Client: The target is a four helix bundle protein from Bacteria candidate phyla.

Target sequence: MLIKDFTDILAWQKAQSLAVSVITMLGKNDDITLKYEIIKAALSVPSAIAAGFERRSQGEFKEFLYLAKAKASEVRTLLLVAKDIQEIDQSTCDDLMSQVEDVSKLTYGFIKTFIDKDKKKKTTEAVA

Starting nanobody: EVQLVESGGGLVQAGGSLRLSCVASGITLKDNILAWYRQPPGNERDWVATIFKKDTQYADSVKGRFTVSRDNAKNTLYLQMNSLEPEDTATYYCWDNDNDIWGQGTLVTVSS

Predicted complex (target, then binder):
């Protein structure tokens, strides 16, 4: 697959939307203890995808995509803590959690587009 | 029992069209991330298209010729394939990303 810009990647688009949602829904609430940790983690997801796109190999890109999934799990963890200490309500947590899961699944689906190509390229290089 | 069943494959001449279907049973496809893959004879499985809600993405080799869509009422994923080329010859698989399950595939053969 030939992608000309990381903004064309669906996983990135949804990760960017997640970050905007986190800032919009949580950013003006000064009663959220973990507000800036959540925002930082949410911004790291699209940032990791964009950074991976700029790498020279699909192997490096794939590593950054797994990092993006790890950062998505960090957002999930922080949202659950914020809910459990009652700083965000159930509906806000559910909405953001749904977006986190979508990003994680799309990132996994995008990683999967590389797996057979990585194996084939690796086998060809070993023979040569 | 959870199953994805592809259909609509067959033999078609270059320049022709086919519509593939993937019917799900035992699960609901609504809002799932769904994809089509294909495996040409003697080659690795290649990604073709993905759909999530209204968003679609395509491999460059099929962009402009193939269209992925879904009908939630029929629990069915579709692939409309136009302007078929011999290089499109492959077994086509549907994949449900949410549940990580695959169909058994349907063979498309494009003759010159």
């Amino acid at each position: 697959m030939l992608i000309k810009d990381f903004t064309d990647i669906l996983a990135w688009q949804k990760a960017q939307s997640l970050a905007v949602s986190v800032i919009t829904m949580l950013g003006k609430n000064d009663d959220i203890t973990l507000k800036y940790e959540i925002i930082k983690a949410a911004l790291s997801v699209p940032s990791a995808i964009a950074a991976g796109f700029e790498r020279r190999s699909q192997g490096e890109f794939k590593e950054f995509l797994y990092l993006a999934k790890a950062k998505a799990s960090e957002v999930r963890t922080l949202l659950l803590v914020a809910k459990d200490i009652q700083e965000i309500d159930q509906s806000t947590c559910d909405d953001l959690m749904s977006q986190v899961e979508d990003v994680s699944k799309l990132t996994y689906g995008f990683i999967k587009t590389f797996i057979d190509k990585d194996k084939k390229k690796k086998t060809t290089e070993a023979v040569a | 029992e959870v199953q994805l069943v592809e259909s609509g494959g067959g033999l078609v001449q270059a320049g022709g069209s086919l519509r593939l279907s993937c019917v799900a049973s035992g699960i609901t496809l609504k809002d799932n991330i769904l994809a089509w893959y294909r495996q040409p004879p003697g080659n690795e499985r290649d990604w073709v298209a993905t759909i999530f809600k209204k968003d679609t993405q395509y491999a460059d080799s099929v962009k402009g010729r193939f269209t992925v869509s879904r009908d939630n009422a029929k629990n069915t994923l579709y692939l409309q394939m136009n302007s078929l080329e011999p290089e499109d010859t492959a077994t086509y698989y549907c994949w449900d990303n949410d549940n990580d399950i695959w169909g058994q595939g349907t063979l498309v053969t494009v003759s010159s």

Consultant: All the structures and binding effects discussed here are computed predictions, not laboratory measurements.

Client: Numbering each chain sequentially, the first candidate gives the binder D55E in CDR2 and N97F in CDR3. What happens?

Consultant: It is predicted to bind far worse. Originally, D55 touches target L10 and forms a salt bridge with target K14, while N97 hydrogen-bonds to the target's K105 backbone. Phenylalanine's side chain cannot make that bond, but no reliable pose emerges to confirm a cause.

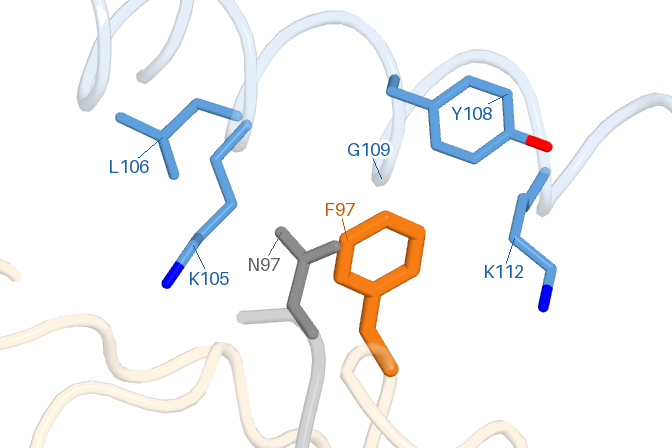
N97F near target K105, Y108 and G109, with the old side chain gray, the new one orange and target residues blue. Each close-up shows one of several predicted models, with close polar atoms joined by dashes; the text follows the consensus of the predictions, so the two can differ.

Client: What about D55V with N97T?

Consultant: This is predicted to impair binding greatly, again leaving the pose uncertain. Valine cannot pair with target K14, and threonine may not reach the backbone as asparagine does.

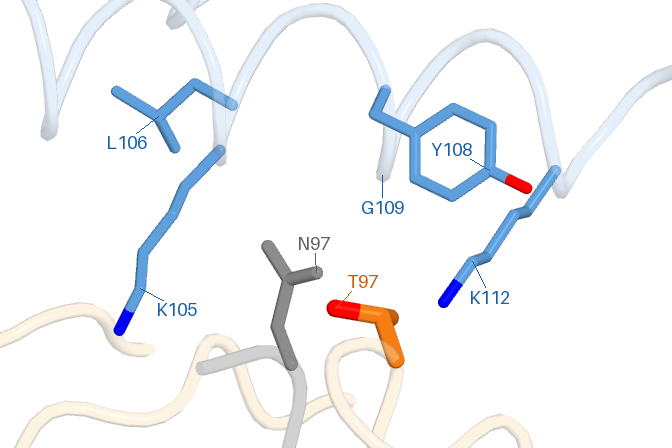
N97T beside target K105, Y108 and G109.

Client: And Y58F in CDR2 with D98E in CDR3?

Consultant: The candidate is predicted to bind worse. Position 58 has no consistent target contact either way, and E98 keeps the salt bridge to target K105. Its extra length may contribute to a pose shift that separates binder W95 and D100 from target Y108.

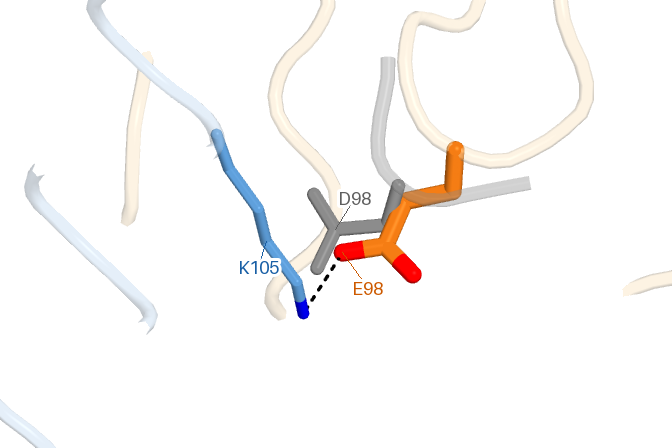
D98E next to target K105.

Client: How does I33F in CDR1 fare with Y58L?

Consultant: It is predicted to bind much worse. I33 rests against target K105 and L106, whereas F33 meets L106 and G109 in a shifted pose. The ring may be too bulky, although Y58L could matter indirectly.

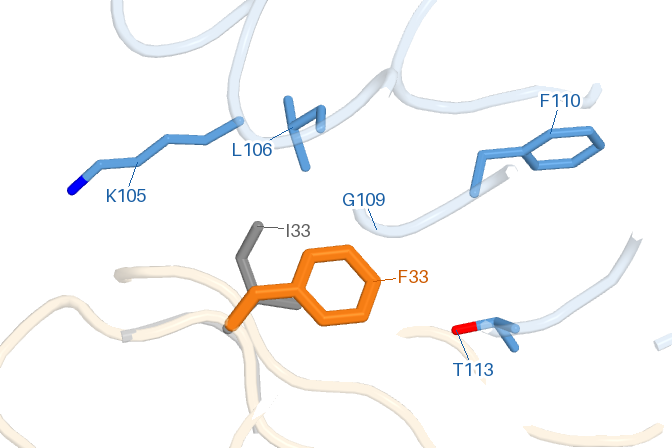
I33F near target K105, L106 and G109, with the old binder laid onto the new pose.

Client: What of Q57F and Y58M, both in CDR2?

Consultant: Together they are predicted to impair binding severely. Q57 lies against target L10 and hydrogen-bonds to the target's D8 backbone. Removing its polar tip may hurt, but the new placement is too uncertain to tell.

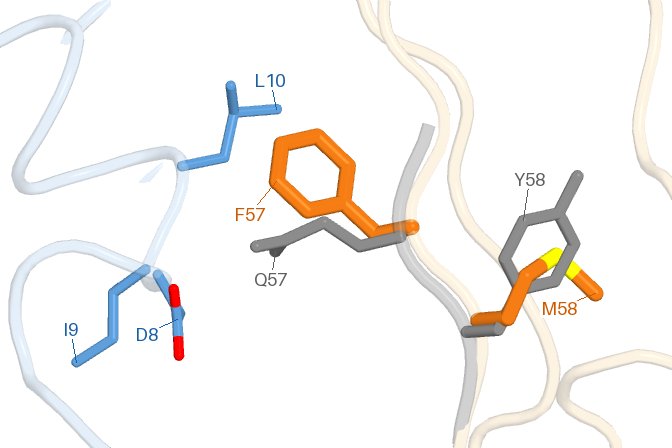
Q57F and Y58M laid onto the earlier pose, near target D8, I9 and L10.

Client: Suppose the edits are Q57E and N97S?

Consultant: That pair is predicted to impair binding. The binder moves, and E57 only grazes target D8 and Q13. Position 97 exchanges its bond to target K105 for a backbone hydrogen bond with K112, so both original backbone anchors are gone.

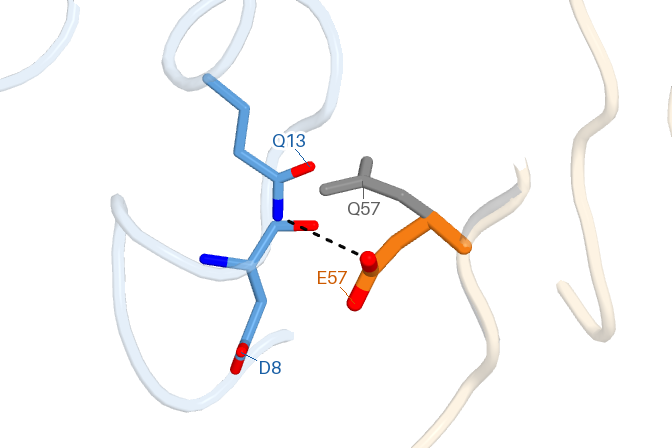
Q57E near target D8 and Q13, with the old binder laid onto the new pose.

Client: How about F52Y in CDR2 with D98Y?

Consultant: It is predicted to bind far worse. F52 sits against target K14, D102 and L106. In an altered pose, Y52 gains a hydrogen bond to D102, but Y98 loses the salt bridge to target K105 and merely brushes K112. That loss may outweigh the gain.

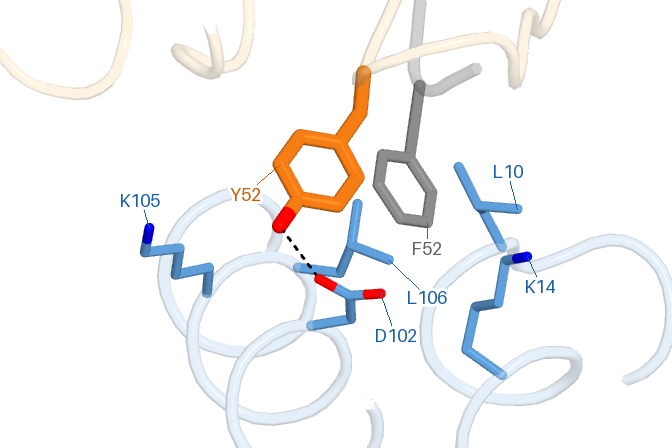
F52Y among target K14, D102, K105 and L106.

Client: And I33L with D55E?

Consultant: This is predicted to improve binding and becomes the running best. L33 keeps target L106 but gives up K105, which binder F52 now touches. E55 keeps target L10 without the K14 salt bridge, and binder Q57 loses its backbone bond. These contacts do not readily explain the improvement.

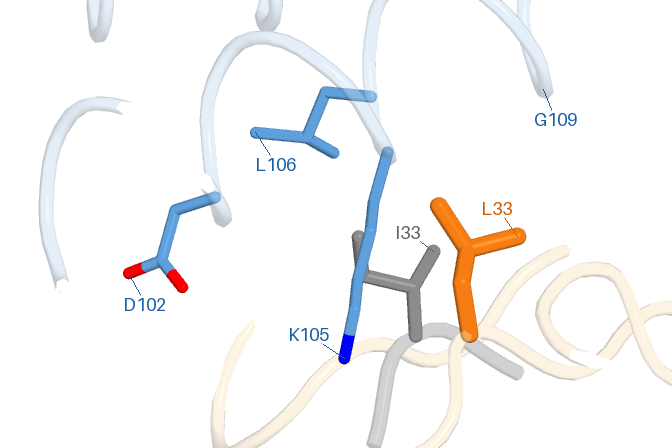
I33L beside target K105 and L106.

Client: Carrying those forward, what do F52R and D98E do?

Consultant: They are predicted to impair binding sharply, with no dependable pose. Arginine might suit target D102, but it also brings positive charge toward K105 and hydrophobic L106. D98E, which lengthens the partner of K105, may share the blame.

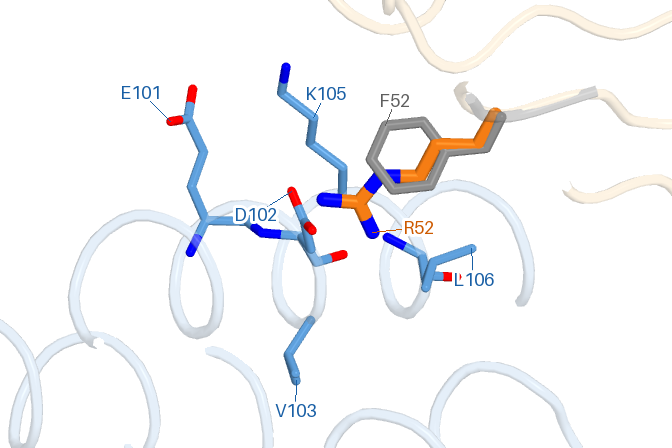
F52R laid onto the earlier pose, near target D102, K105 and L106.

Client: What about D98G and D100I in CDR3?

Consultant: The candidate is predicted to bind far worse. In the running best, D98 pairs with target K105, while D100 pairs with target K112 and hydrogen-bonds to Y108. Removing both acids plausibly weakens attraction to these lysines, though the new pose is unresolved.

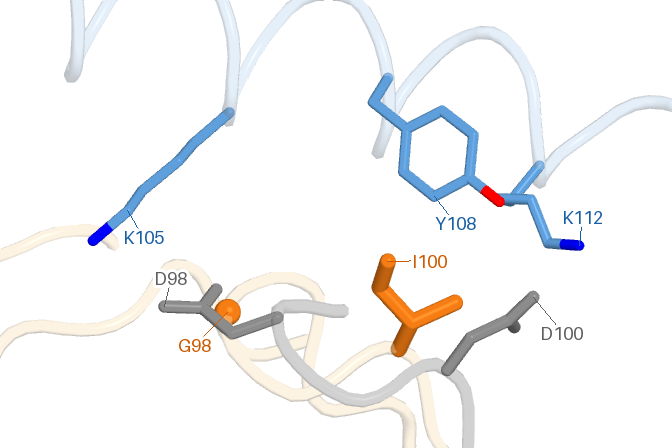
D98G and D100I with target K105, Y108 and K112.

Client: And F52L with N97Q?

Consultant: It is predicted to bind better, making it the running best. L52 keeps the ring's contacts with target D102, K105 and L106. The longer Q97 amide bonds to the target backbone at G109 as well as K105, and leans on Y108. Binder D31 and K53 gain hydrogen bonds to target K105 and S98, while binder D100 loses its hydrogen bond and salt bridge. Neither edit can be credited alone.

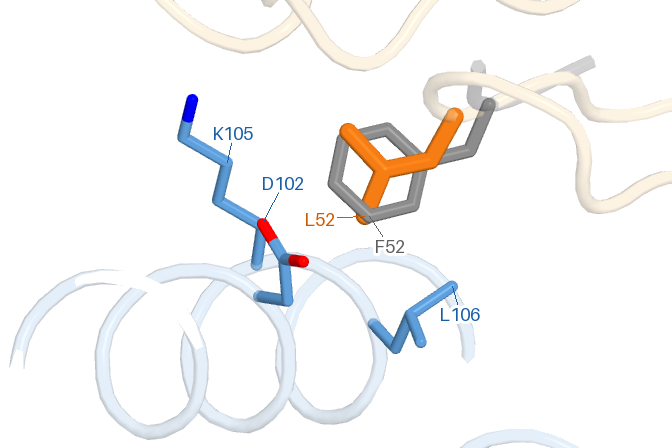
F52L against target D102, K105 and L106.

Client: From there, what follows from N32W in CDR1 and L52E?

Consultant: They are predicted to impair binding heavily, and no trustworthy pose appears. N32 only skims target K105, and tryptophan adds considerable bulk. Glutamate at 52 puts an acid beside target D102 and L106, probably a poor substitute for leucine's nonpolar surface.

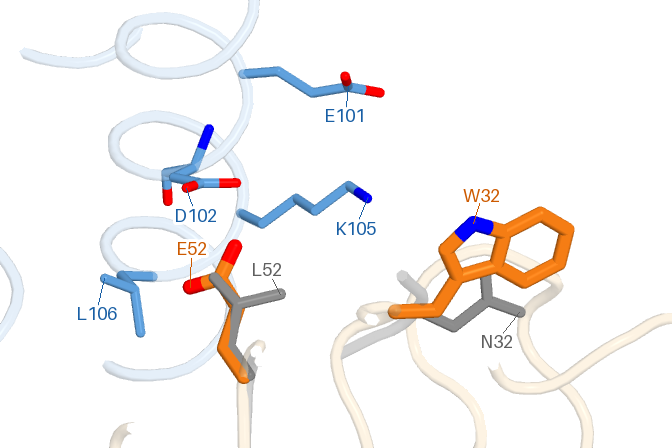
N32W and L52E laid onto the earlier pose, near target D102, K105 and L106.

Client: What about E55D with Q57E?

Consultant: This is predicted to improve binding, and both edits join the running best. D55 touches target L10 and pairs with K14, as E55 also does by this stage. E57 stays against L10 and adds a hydrogen bond to its backbone, a possible source of the gain. Q57E also appears in the weaker candidate with N97S, so context seems to matter.

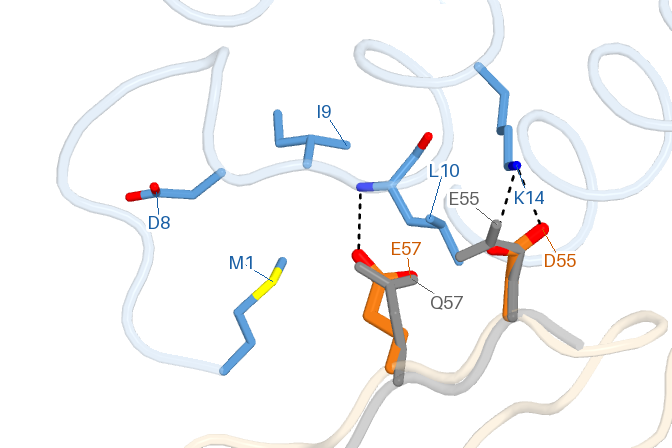
E55D and Q57E near target D8, L10 and K14.

Client: How do L52W and Q97Y fare?

Consultant: That candidate is predicted to bind much worse. W52 trades target K105 for K14. Y97 touches target K105 and Y108 but loses glutamine's backbone bonds, and binder D31 and K53 lose their hydrogen bonds too. Larger rings apparently cannot replace that polar network.

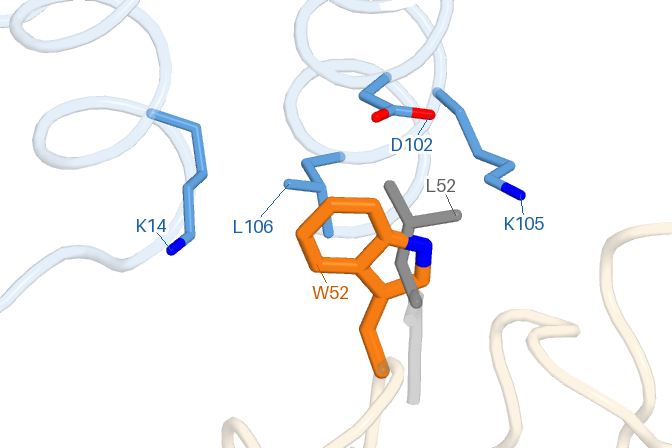
L52W among target K14, D102, K105 and L106.

Client: And L33D with W95Y in CDR3?

Consultant: These are predicted to impair binding greatly. L33 covers target K105 and L106, and W95 lies along target K112. Burying a charge against L106 is probably costly, and tyrosine offers less surface, but there is no credible pose to check.

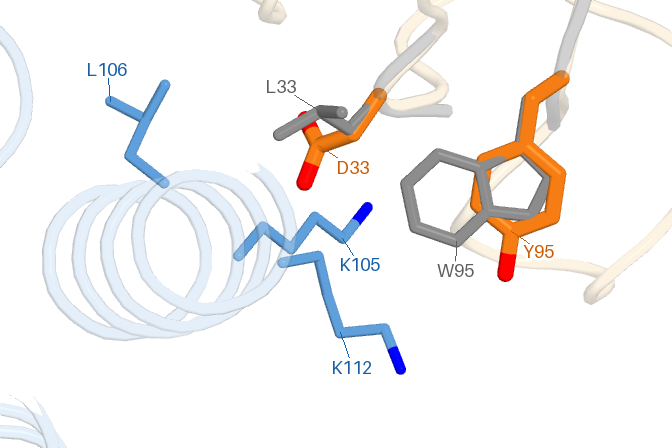
L33D and W95Y laid onto the earlier pose, near target K105, L106 and K112.

Client: What about L33I with Q97S?

Consultant: It is predicted to bind far worse. I33 retains target K105 and L106, but the binder shifts and S97 has no lasting contact. Serine is probably too short to replace glutamine's bonds, though the edits are not separated.

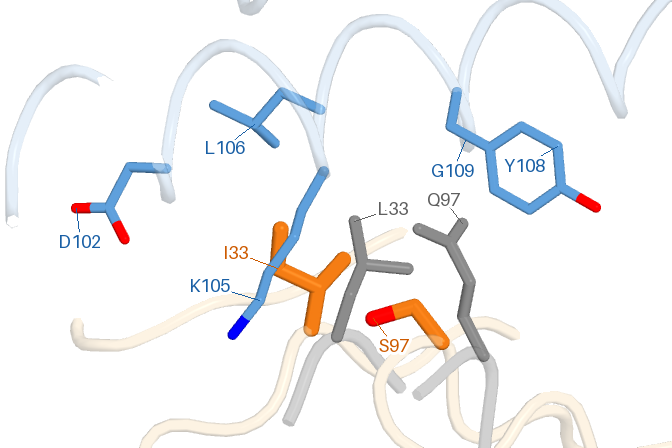
L33I and Q97S near target K105, L106, Y108 and G109.

Client: Which design is best overall?

Consultant: The one carrying I33L, F52L, Q57E and N97Q, with D55 restored. It is predicted to bind far better than the start, with a confidently modelled interface.

Final sequence: EVQLVESGGGLVQAGGSLRLSCVASGITLKDNLLAWYRQPPGNERDWVATILKKDTEYADSVKGRFTVSRDNAKNTLYLQMNSLEPEDTATYYCWDQDNDIWGQGTLVTVSS

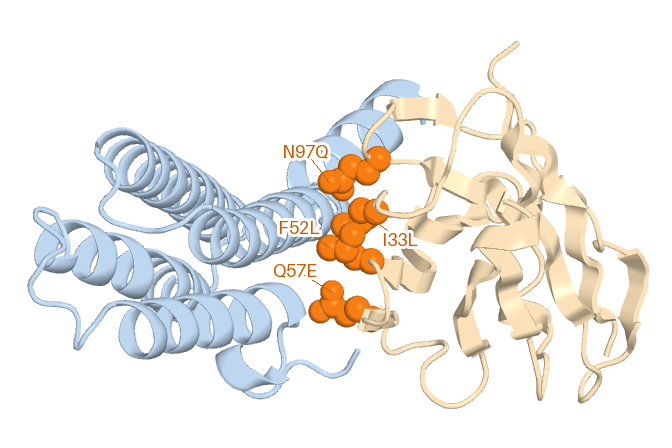
The final complex, with the target pale blue, the binder pale orange and side chains that differ from the start as orange spheres.

Client: So what does this target want from a binder?

Consultant: The predictions favor medium-sized hydrophobic side chains at binder 33 and 52, here leucines, against target K105 and L106. At binder 97 they favor an amide long enough to reach the target backbone at K105 and G109. Aspartates at binder 55 and 98 pair with target K14 and K105, binder K53 pairs with target D102, and binder E57 bonds to the target's L10 backbone. Binder W95 and framework W47 supply aromatic surface against target K112 and T113.

The predictions disfavor charge at 33 or 52, bulkier rings there, aromatic or short side chains at 97, and replacing D98. Because every candidate combines two edits, these preferences remain inferences.